Researcher: What surface does the binder cover on this Streptomyces anti-sigma factor antagonist?
Target sequence, possibly one domain: MPFSQLTVHRHDRRNRALITLAGEIDLESAPLVRGSLERCLRDGIRTIDVDLTRVTFCDCSGLNAFLHAAQQTTMAGGTLRLHHPPTTLAQILDLTGCQFLLLGLPFGHVPPPVGDTPAAPRPAPPHRSVPLAPVLSGNVR
Starting binder, a 90-residue minibinder: SYEDLPPEERLLFRIKRRAAFLFYLEFAKARRARLGLAAFEPFTAAEREEFARFLRAKLREHFRRDGVEVDEEIIREVLEHGEDSLRNLQ

Predicted complex (target, then binder):
């Protein structure tokens, strides 16, 4: 096998597409992901759901393909959402603040951070220097 | 990996690339926690050098039993792809 094995299945319903990926997303296979998502938009699809349940690995090459597609989808007024990311993708999404991909939010939308943001009121916020949870979430990094 | 390489060498290069990314995640997580960053920031020149030293050591240790050498190209590549992710967000 000279290249990474990645399979892509597409199922359309009206103007929505479910893209099911299986295998590994890396430098060699990321172009297939990018091309598949771009084709959805060219075909008039405006709601794209990507099922990653059978994806076992995804690096920054894969993340960059999803970011590119999310930007184009947002510009077209649509939504792109990732489901069941592999551990590597979940970790880099958390590190980079790209959780909007998991929520189907517009490209670059940054949910309120766990820390001190004016958009996240709490009933009784502590003013002591209590450390935040070690796990990154949303805009927190 | 290039098409000019034998299949077993292409597979080995892919395995090295995967390990390098996992160590990149380890380093980036520790850096974020240490610096208390709310968002991921690009590595400084000093941090890129620190990461390169970290990654060489980790890859040499990880592949020591296999007698496999560390490729400097893989180190540059994983840093470049991480920076590309940040550029796409900026």
């Amino acid at each position: 096998m000279p290249f990474s094995q990645l399979t892509v299945h597409r199922h359309d319903r009206r103007n929505r597409a479910l893209i099911t990926l299986a295998g590994e997303i890396d430098l060699e296979s990321a172009p297939l992901v990018r091309g598949s998502l771009e084709r959805c938009l060219r075909d008039g699809i405006r709601t794209i759901d990507v099922d990653l349940t059978r994806v076992t690995f995804c690096d920054c090459s894969g993340l960059n393909a999803f970011l590119h597609a999310a930007q184009q989808t947002t510009m077209a007024g649509g939504t792109l959402r990732l489901h069941h990311p592999p551990t590597t993708l979940a970790q880099i999404l958390d590190l980079t603040g790209c959780q909007f991909l998991l929520l189907g939010l517009p490209f670059g939308h940054v949910p309120p951070p766990v820390g001190d943001t004016p958009a996240a009121p709490r009933p009784a916020p502590p003013h002591r220097s209590v450390p935040l949870a070690p796990v990154l979430s949303g805009n927190v990094r | 990996s290039y098409e000019d390489l034998p299949p077993e060498e292409r597979l080995l290069f892919r395995i090295k690339r995967r390990a390098a990314f996992l160590f990149y995640l380890e380093f980036a997580k520790a850096r974020r926690a240490r610096l208390g960053l709310a968002a991921f920031e690009p590595f400084t020149a000093a941090e890129r050098e620190e990461f390169a030293r970290f990654l060489r050591a980790k890859l040499r240790e990880h592949f020591r039993r296999d007698g496999v050498e560390v490729d400097e190209e893989i180190i540059r590549e994983v840093l470049e792809h991480g920076e590309d992710s940040l550029r796409n967000l900026q």

Modeller: It covers a largely hydrophobic patch around target Phe57, Cys60, Ile92 and Leu95, bordered by acidic Glu24 and polar Asn64. The structures and effects on binding are all computed, and none has been tested experimentally.

Researcher: The first candidate carries E3R, F21G and Y24F. In the binder's first helix, Phe21 packs against target Phe57, Asp59, Cys60 and Thr88, and Tyr24 grazes Cys60 and Ile92. Glu3 has no steady partner.

Modeller: It ranks far worse, with no reliable binding pose. Glycine probably leaves a hole in the interface and loosens the helix, though the other replacements may contribute.

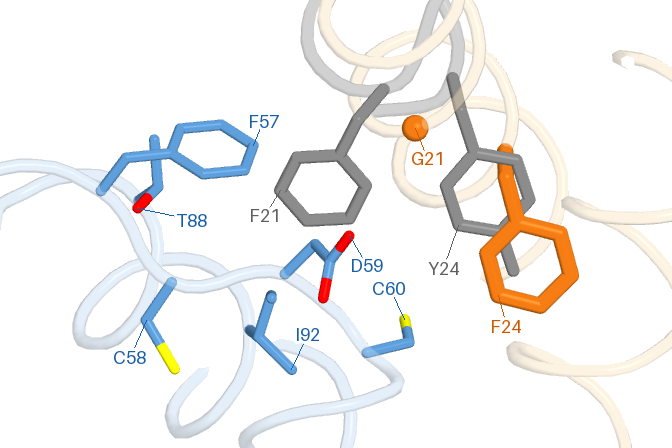
F21G and Y24F near target Phe57, Cys60 and Ile92, with old side chains gray, new ones orange and target residues blue. In every panel, a dashed line is a polar contact in that particular model; only those that persist from model to model count as bonds in the text.

Researcher: What about R32L, G36V and A38L? Binder Arg32 lies against target Leu95; the two loop residues make no lasting contact.

Modeller: Predicted affinity is much lower. None of the new side chains engages the target, and the binder shifts, gaining contacts with target Phe3 and Leu27 but losing packing on Ile92 and Thr96. Arginine's long stem may reach where leucine cannot.

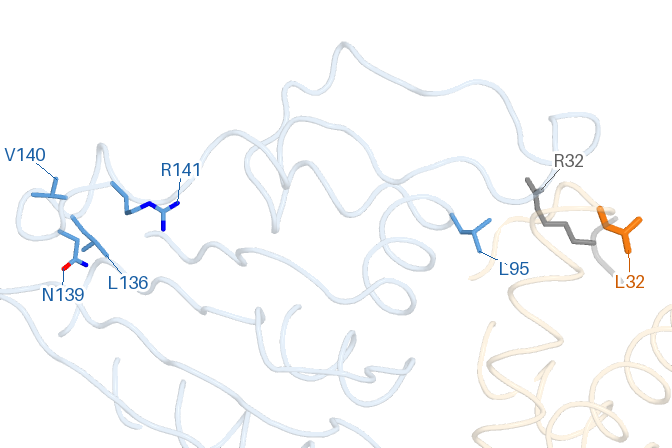
R32L beside target Leu95.

Researcher: Suppose A38L is paired with D84G, in the third helix, where Asp84 brushes target Asn64?

Modeller: That ranks far worse. The binder docks differently, with Leu38 against target Leu67, His68 and Gln71, and Gly84 skimming Asp59 and Ser61. New contacts need not make up for a displaced interface.

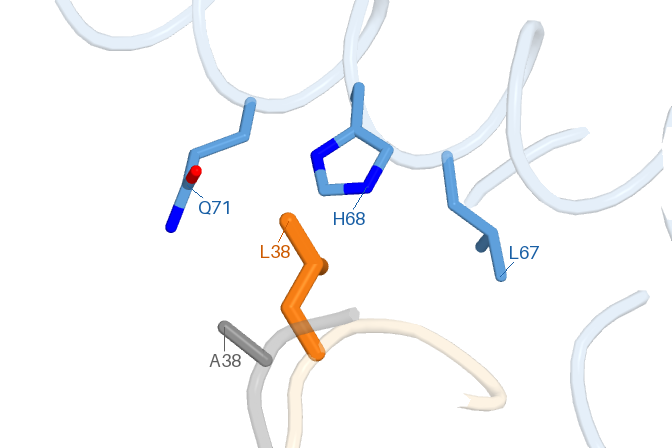
A38L near target Leu67, His68 and Gln71, with the old binder overlaid on the new pose.

Researcher: Next come L25F, L37Y and L89A. Binder Leu25 rests on target Thr88, Gln91 and Ile92, binder Leu89 meets Cys98 and Phe100, and Leu37 has no steady partner.

Modeller: Predicted affinity is far lower, and no dependable pose emerges. Phenylalanine may crowd leucine's site, while alanine would give up hydrophobic packing.

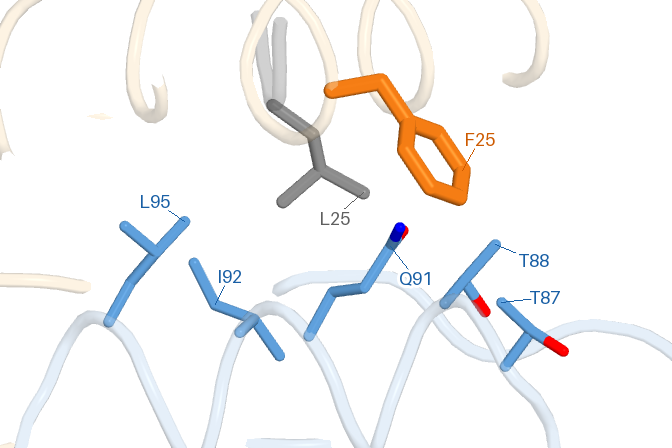
L25F overlaid on the incumbent's pose, near target Thr88, Gln91 and Ile92.

Researcher: And L25K with G36K, changing that same packed leucine and the noncontacting loop glycine?

Modeller: This ranks far worse too, without a convincing pose. Lysine at 25 would put a charge against target Ile92, which is probably costly.

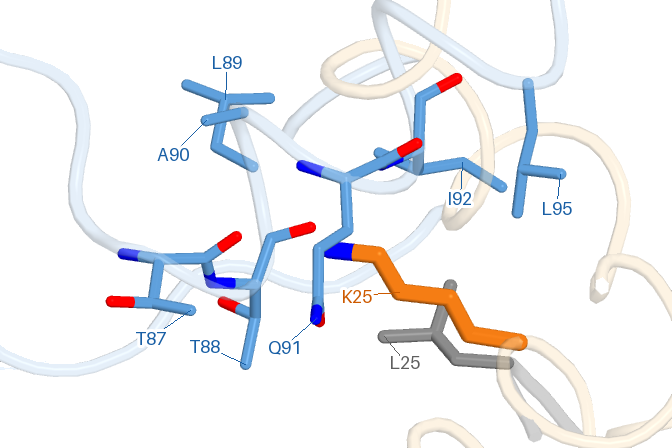
L25K overlaid on the incumbent's pose, near target Gln91 and Ile92.

Researcher: How does L25Q fare with S85D? Besides Leu25's packing, this involves Ser85, in the third helix, which hydrogen-bonds to target Asn64.

Modeller: Predicted affinity is much lower, and the placement is uncertain. Glutamine is more polar than leucine, and aspartate cannot donate a hydrogen bond as serine's hydroxyl can. Either could matter.

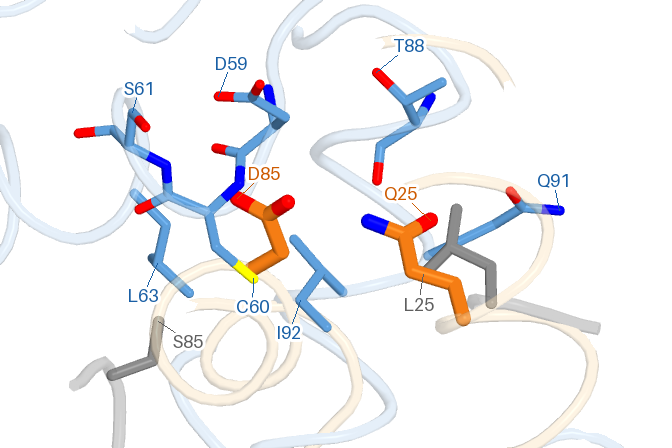
L25Q and S85D overlaid on the incumbent's pose, near target Ser61, Thr88 and Ile92.

Researcher: Take F21K, F40L and N88L. Binder Phe21 sits by target Phe57 and Cys60, the loop residue Phe40 covers Leu95 and Thr96, and binder Asn88 touches Leu67.

Modeller: The candidate ranks far worse and binds in another orientation. Of its old partners, position 21 keeps only Phe57; Leu40 just grazes Leu95, and Leu88 grazes Asn64. Losing both aromatic rings probably strips away too much packing.

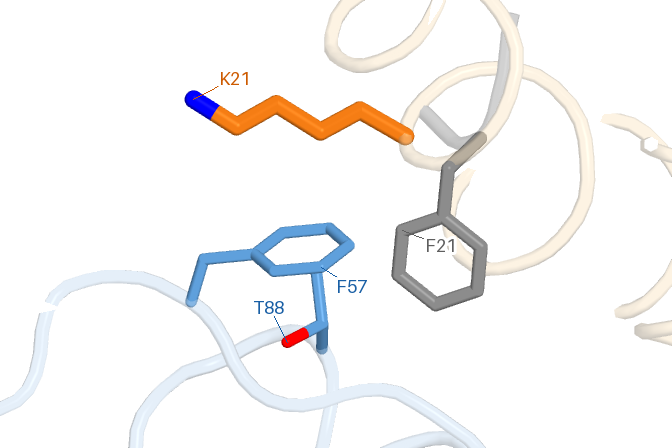
F21K near target Phe57 and Thr88, with the old binder overlaid on the new pose.

Researcher: What of R18I and A28V, both in the first helix? Arg18 forms a salt bridge with target Glu24 and leans on Phe57; Ala28 lightly touches Leu95.

Modeller: Predicted affinity is far lower, with no trustworthy pose. Isoleucine cannot form the salt bridge, and both new side chains branch near the backbone, which helices tend to disfavor.

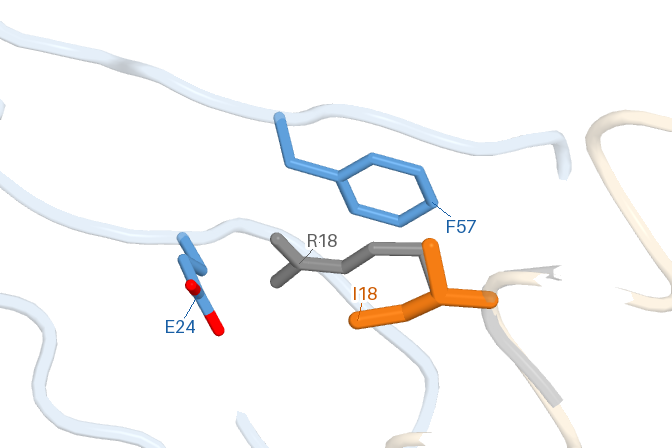
R18I overlaid on the incumbent's pose, near target Glu24 and Phe57.

Researcher: Now Y2F, I15V and L37E. None of the old residues touches the target consistently.

Modeller: This ranks better and becomes the incumbent. The pose shifts: binder Phe2 packs on target Glu28, and Val15 on Pro121, Arg122 and Pro123, while Glu37 stays free. Binder Leu12, Arg18 and Leu22 also reach that proline-rich tail, though Asn88 leaves target Leu67. The added packing may help, but no one replacement can be credited.

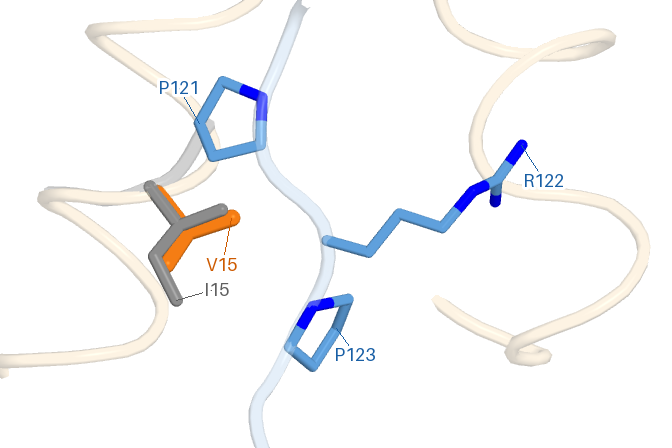
I15V near target Pro121, Arg122 and Pro123, with the old binder overlaid on the new pose.

Researcher: On that background, what do E8K, R18Q and L86I do? Glu8 has no steady partner, Arg18 contacts target Glu24, Phe57 and Pro121, and Leu86 packs on Thr96.

Modeller: Predicted affinity is much lower, and no clear pose forms. Glutamine lacks the charge to pair with Glu24, a plausible cause.

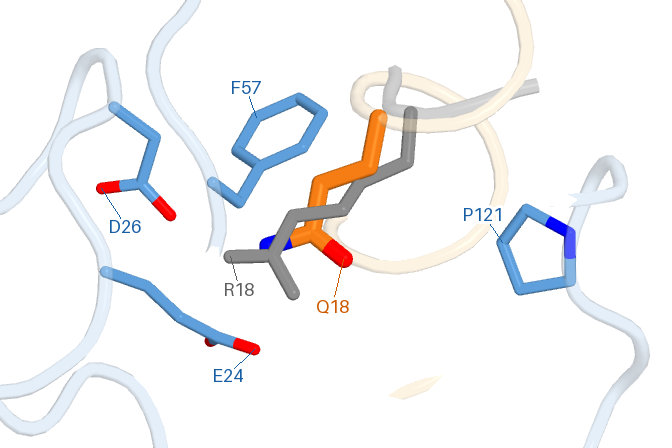
R18Q overlaid on the incumbent's pose, near target Glu24, Phe57 and Pro121.

Researcher: And R18A with R32K, replacing the arginines that meet target Glu24 and Leu95 respectively?

Modeller: The pair ranks far worse, again lacking a reliable pose. Lysine preserves the charge at 32, whereas alanine removes both charge and reach at 18, making it the likelier cause.

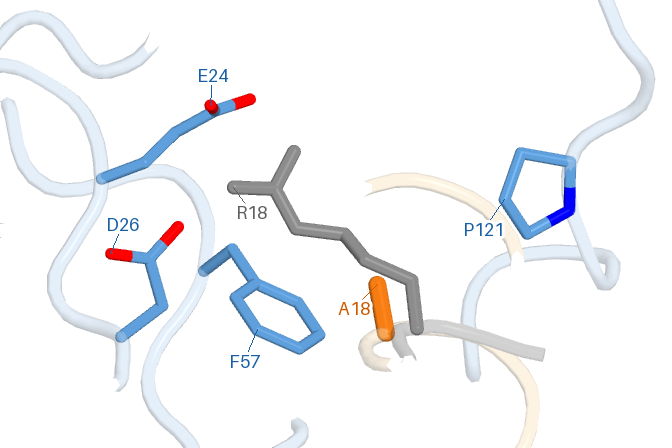
R18A overlaid on the incumbent's pose, near target Glu24 and Phe57.

Researcher: What if R18Q accompanies L86Q, at the residues contacting target Glu24 and Thr96?

Modeller: Predicted affinity is far lower, with the binding mode unresolved. Every candidate so far without Arg18 has lost its pose, which suggests the salt bridge matters, although each carries other replacements.

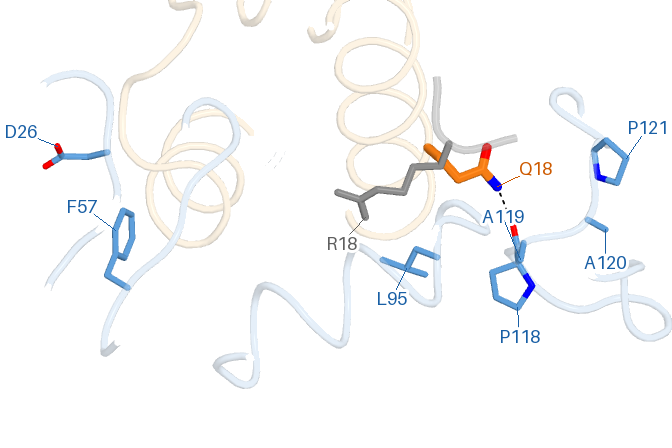
R18Q with target Asp26, Phe57 and Pro121.

Researcher: Consider R10Y, V68I and E77M. The old residues only brush target Glu28, Pro123 and Leu27, respectively.

Modeller: It ranks worse. Tyr10 packs on Glu28 and hydrogen-bonds to it, Ile68 packs on Pro123, and Met77 still only brushes Leu27. Binder Phe2 gains Leu27, while Leu12 loses Pro123. These contacts don't explain the decline.

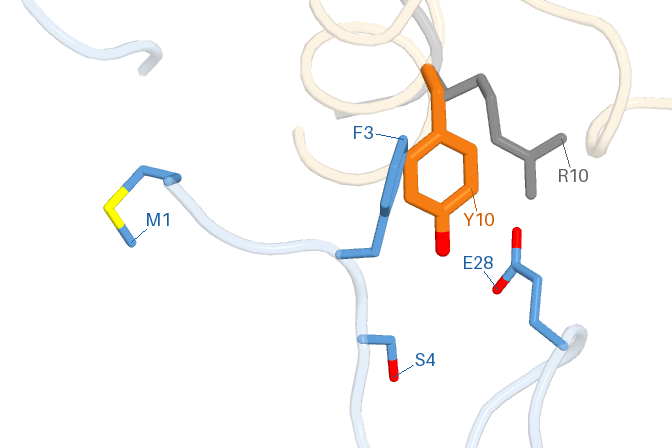
R10Y near target Phe3, Ser4 and Glu28.

Researcher: How about F21W and F40Y? Phe21 now touches target Phe57, Asp59, Cys60, Thr88 and Ile92, and Phe40 covers Leu95, Thr96 and Gly97.

Modeller: Predicted affinity is much lower. Tyr40 keeps the same partners, and Trp21 loses only Thr88. The larger ring may fit poorly, or tyrosine's hydroxyl may be costly to bury, but the contacts hardly account for so large a drop.

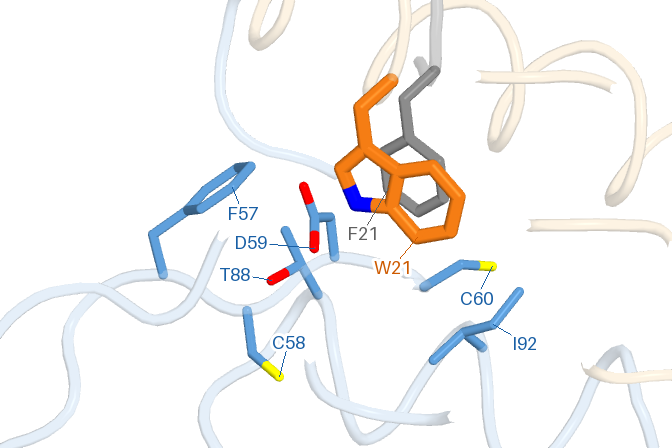
F21W near target Phe57, Cys60, Thr88 and Ile92.

Researcher: Then F21M with Y24L? Phe21 has those same partners, and Tyr24 just grazes target Cys60.

Modeller: Predicted affinity is higher, so this is the new incumbent. Met21 gives up Phe57 but reaches target Leu63 and Leu89, and Leu24 packs on Ile92. The binder shifts, adding contacts with target Gln91, Thr96 and Leu67 and dropping ones with Leu27, Thr117 and Pro118. Flexible, nonpolar methionine may fit this pocket better than a rigid ring, though Leu24 could share the credit.

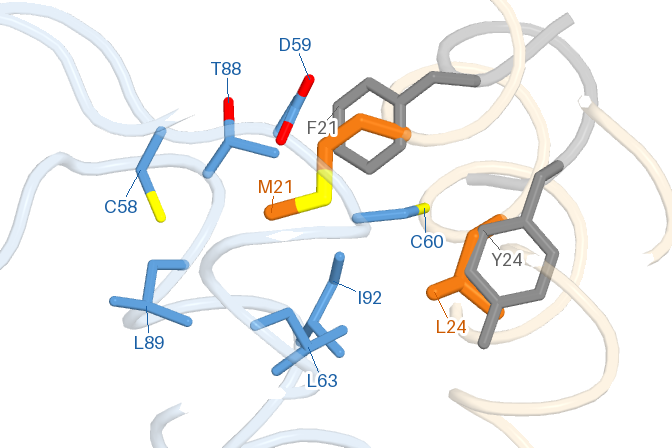
F21M and Y24L near target Cys60, Leu63, Leu89 and Ile92, with the old binder overlaid on the new pose.

Researcher: What happens with R17G and L22I, in the first helix? Arg17 forms salt bridges with target Glu24 and Asp26 and packs on Phe57; Leu22 has no steady contact now.

Modeller: The candidate ranks better and takes over as incumbent. Gly17 only skims target Asp59, and Ile22 stays free. In the shifted pose, binder Phe2 gains target Leu27, Asn88 hydrogen-bonds to Asn64, and binder Leu89 reaches Cys98, while Met21 loses Thr88. Removing a bulky side chain may let the binder settle, outweighing the lost salt bridges.

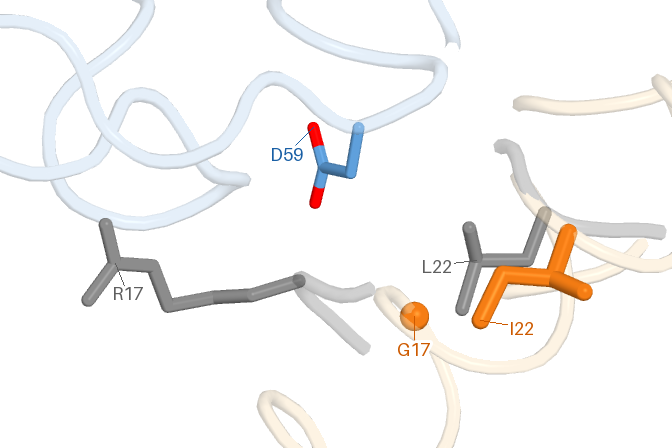
R17G and L22I with target Asp59, the old binder overlaid on the new pose.

Researcher: And A20L with L24M? Ala20 lightly touches target Cys60, and Leu24 packs on Ile92.

Modeller: Predicted affinity is far lower. Both new side chains pack on Cys60, and Met24 retains Ile92. Binder Arg14 gains target Phe3, but binder Leu89 loses Ile92. Extra bulk near Cys60 may crowd the interface.

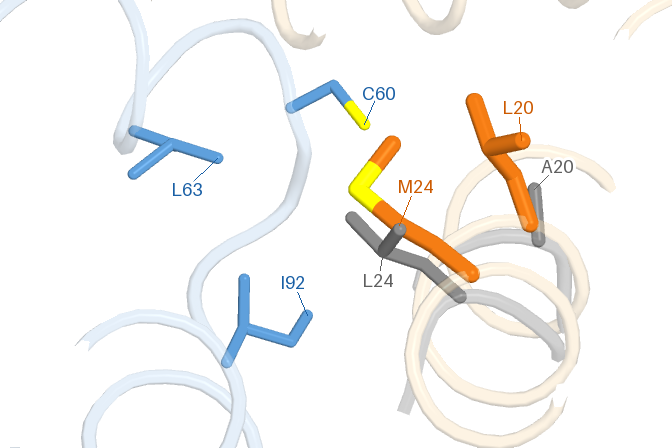
A20L and L24M near target Cys60, Leu63 and Ile92.

Researcher: Which design is best overall?

Modeller: The one carrying Y2F, I15V, L37E, F21M, Y24L, R17G and L22I. It ranks far better than the start, and its interface is predicted with confidence.
Final sequence: SFEDLPPEERLLFRVKGRAAMIFLLEFAKARRARLGEAAFEPFTAAEREEFARFLRAKLREHFRRDGVEVDEEIIREVLEHGEDSLRNLQ

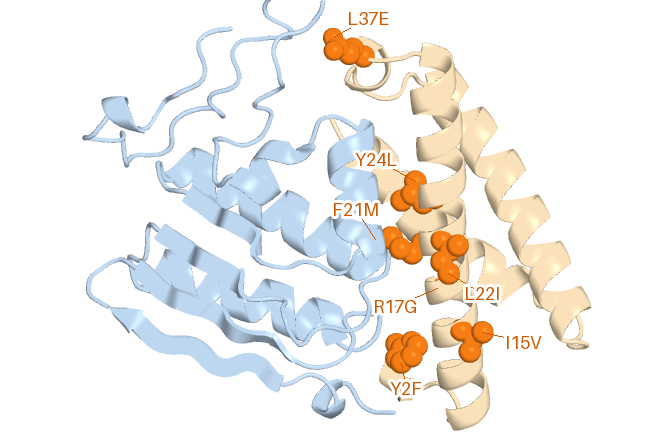
The final complex, with the target pale blue, the binder pale orange and side chains that differ from the start as orange spheres.

Researcher: So what does this target want from a binder?

Modeller: The predictions favor a nonpolar core on the first helix: flexible Met21 among target Cys60, Leu63 and Ile92, with Leu24 and Leu25 against Ile92. Beside it, binder Arg18 pairs with target Glu24, and Arg14 with Asp26. Binder Arg32 and Phe40 cover target Leu95, and Phe2 meets Leu27 and Glu28. At the binder's far end, polar Ser85 and Asn88 hydrogen-bond to target Asn64, while Leu89 adds hydrophobic packing.

They disfavor losing the charge at 18, glycine, lysine or tryptophan at 21, polar or aromatic residues at 25, and added bulk at 20 and 24 together. Each preference is an inference, since replacements always come in groups. Overall, fit appears to count for more than extra contacts or retaining every salt bridge.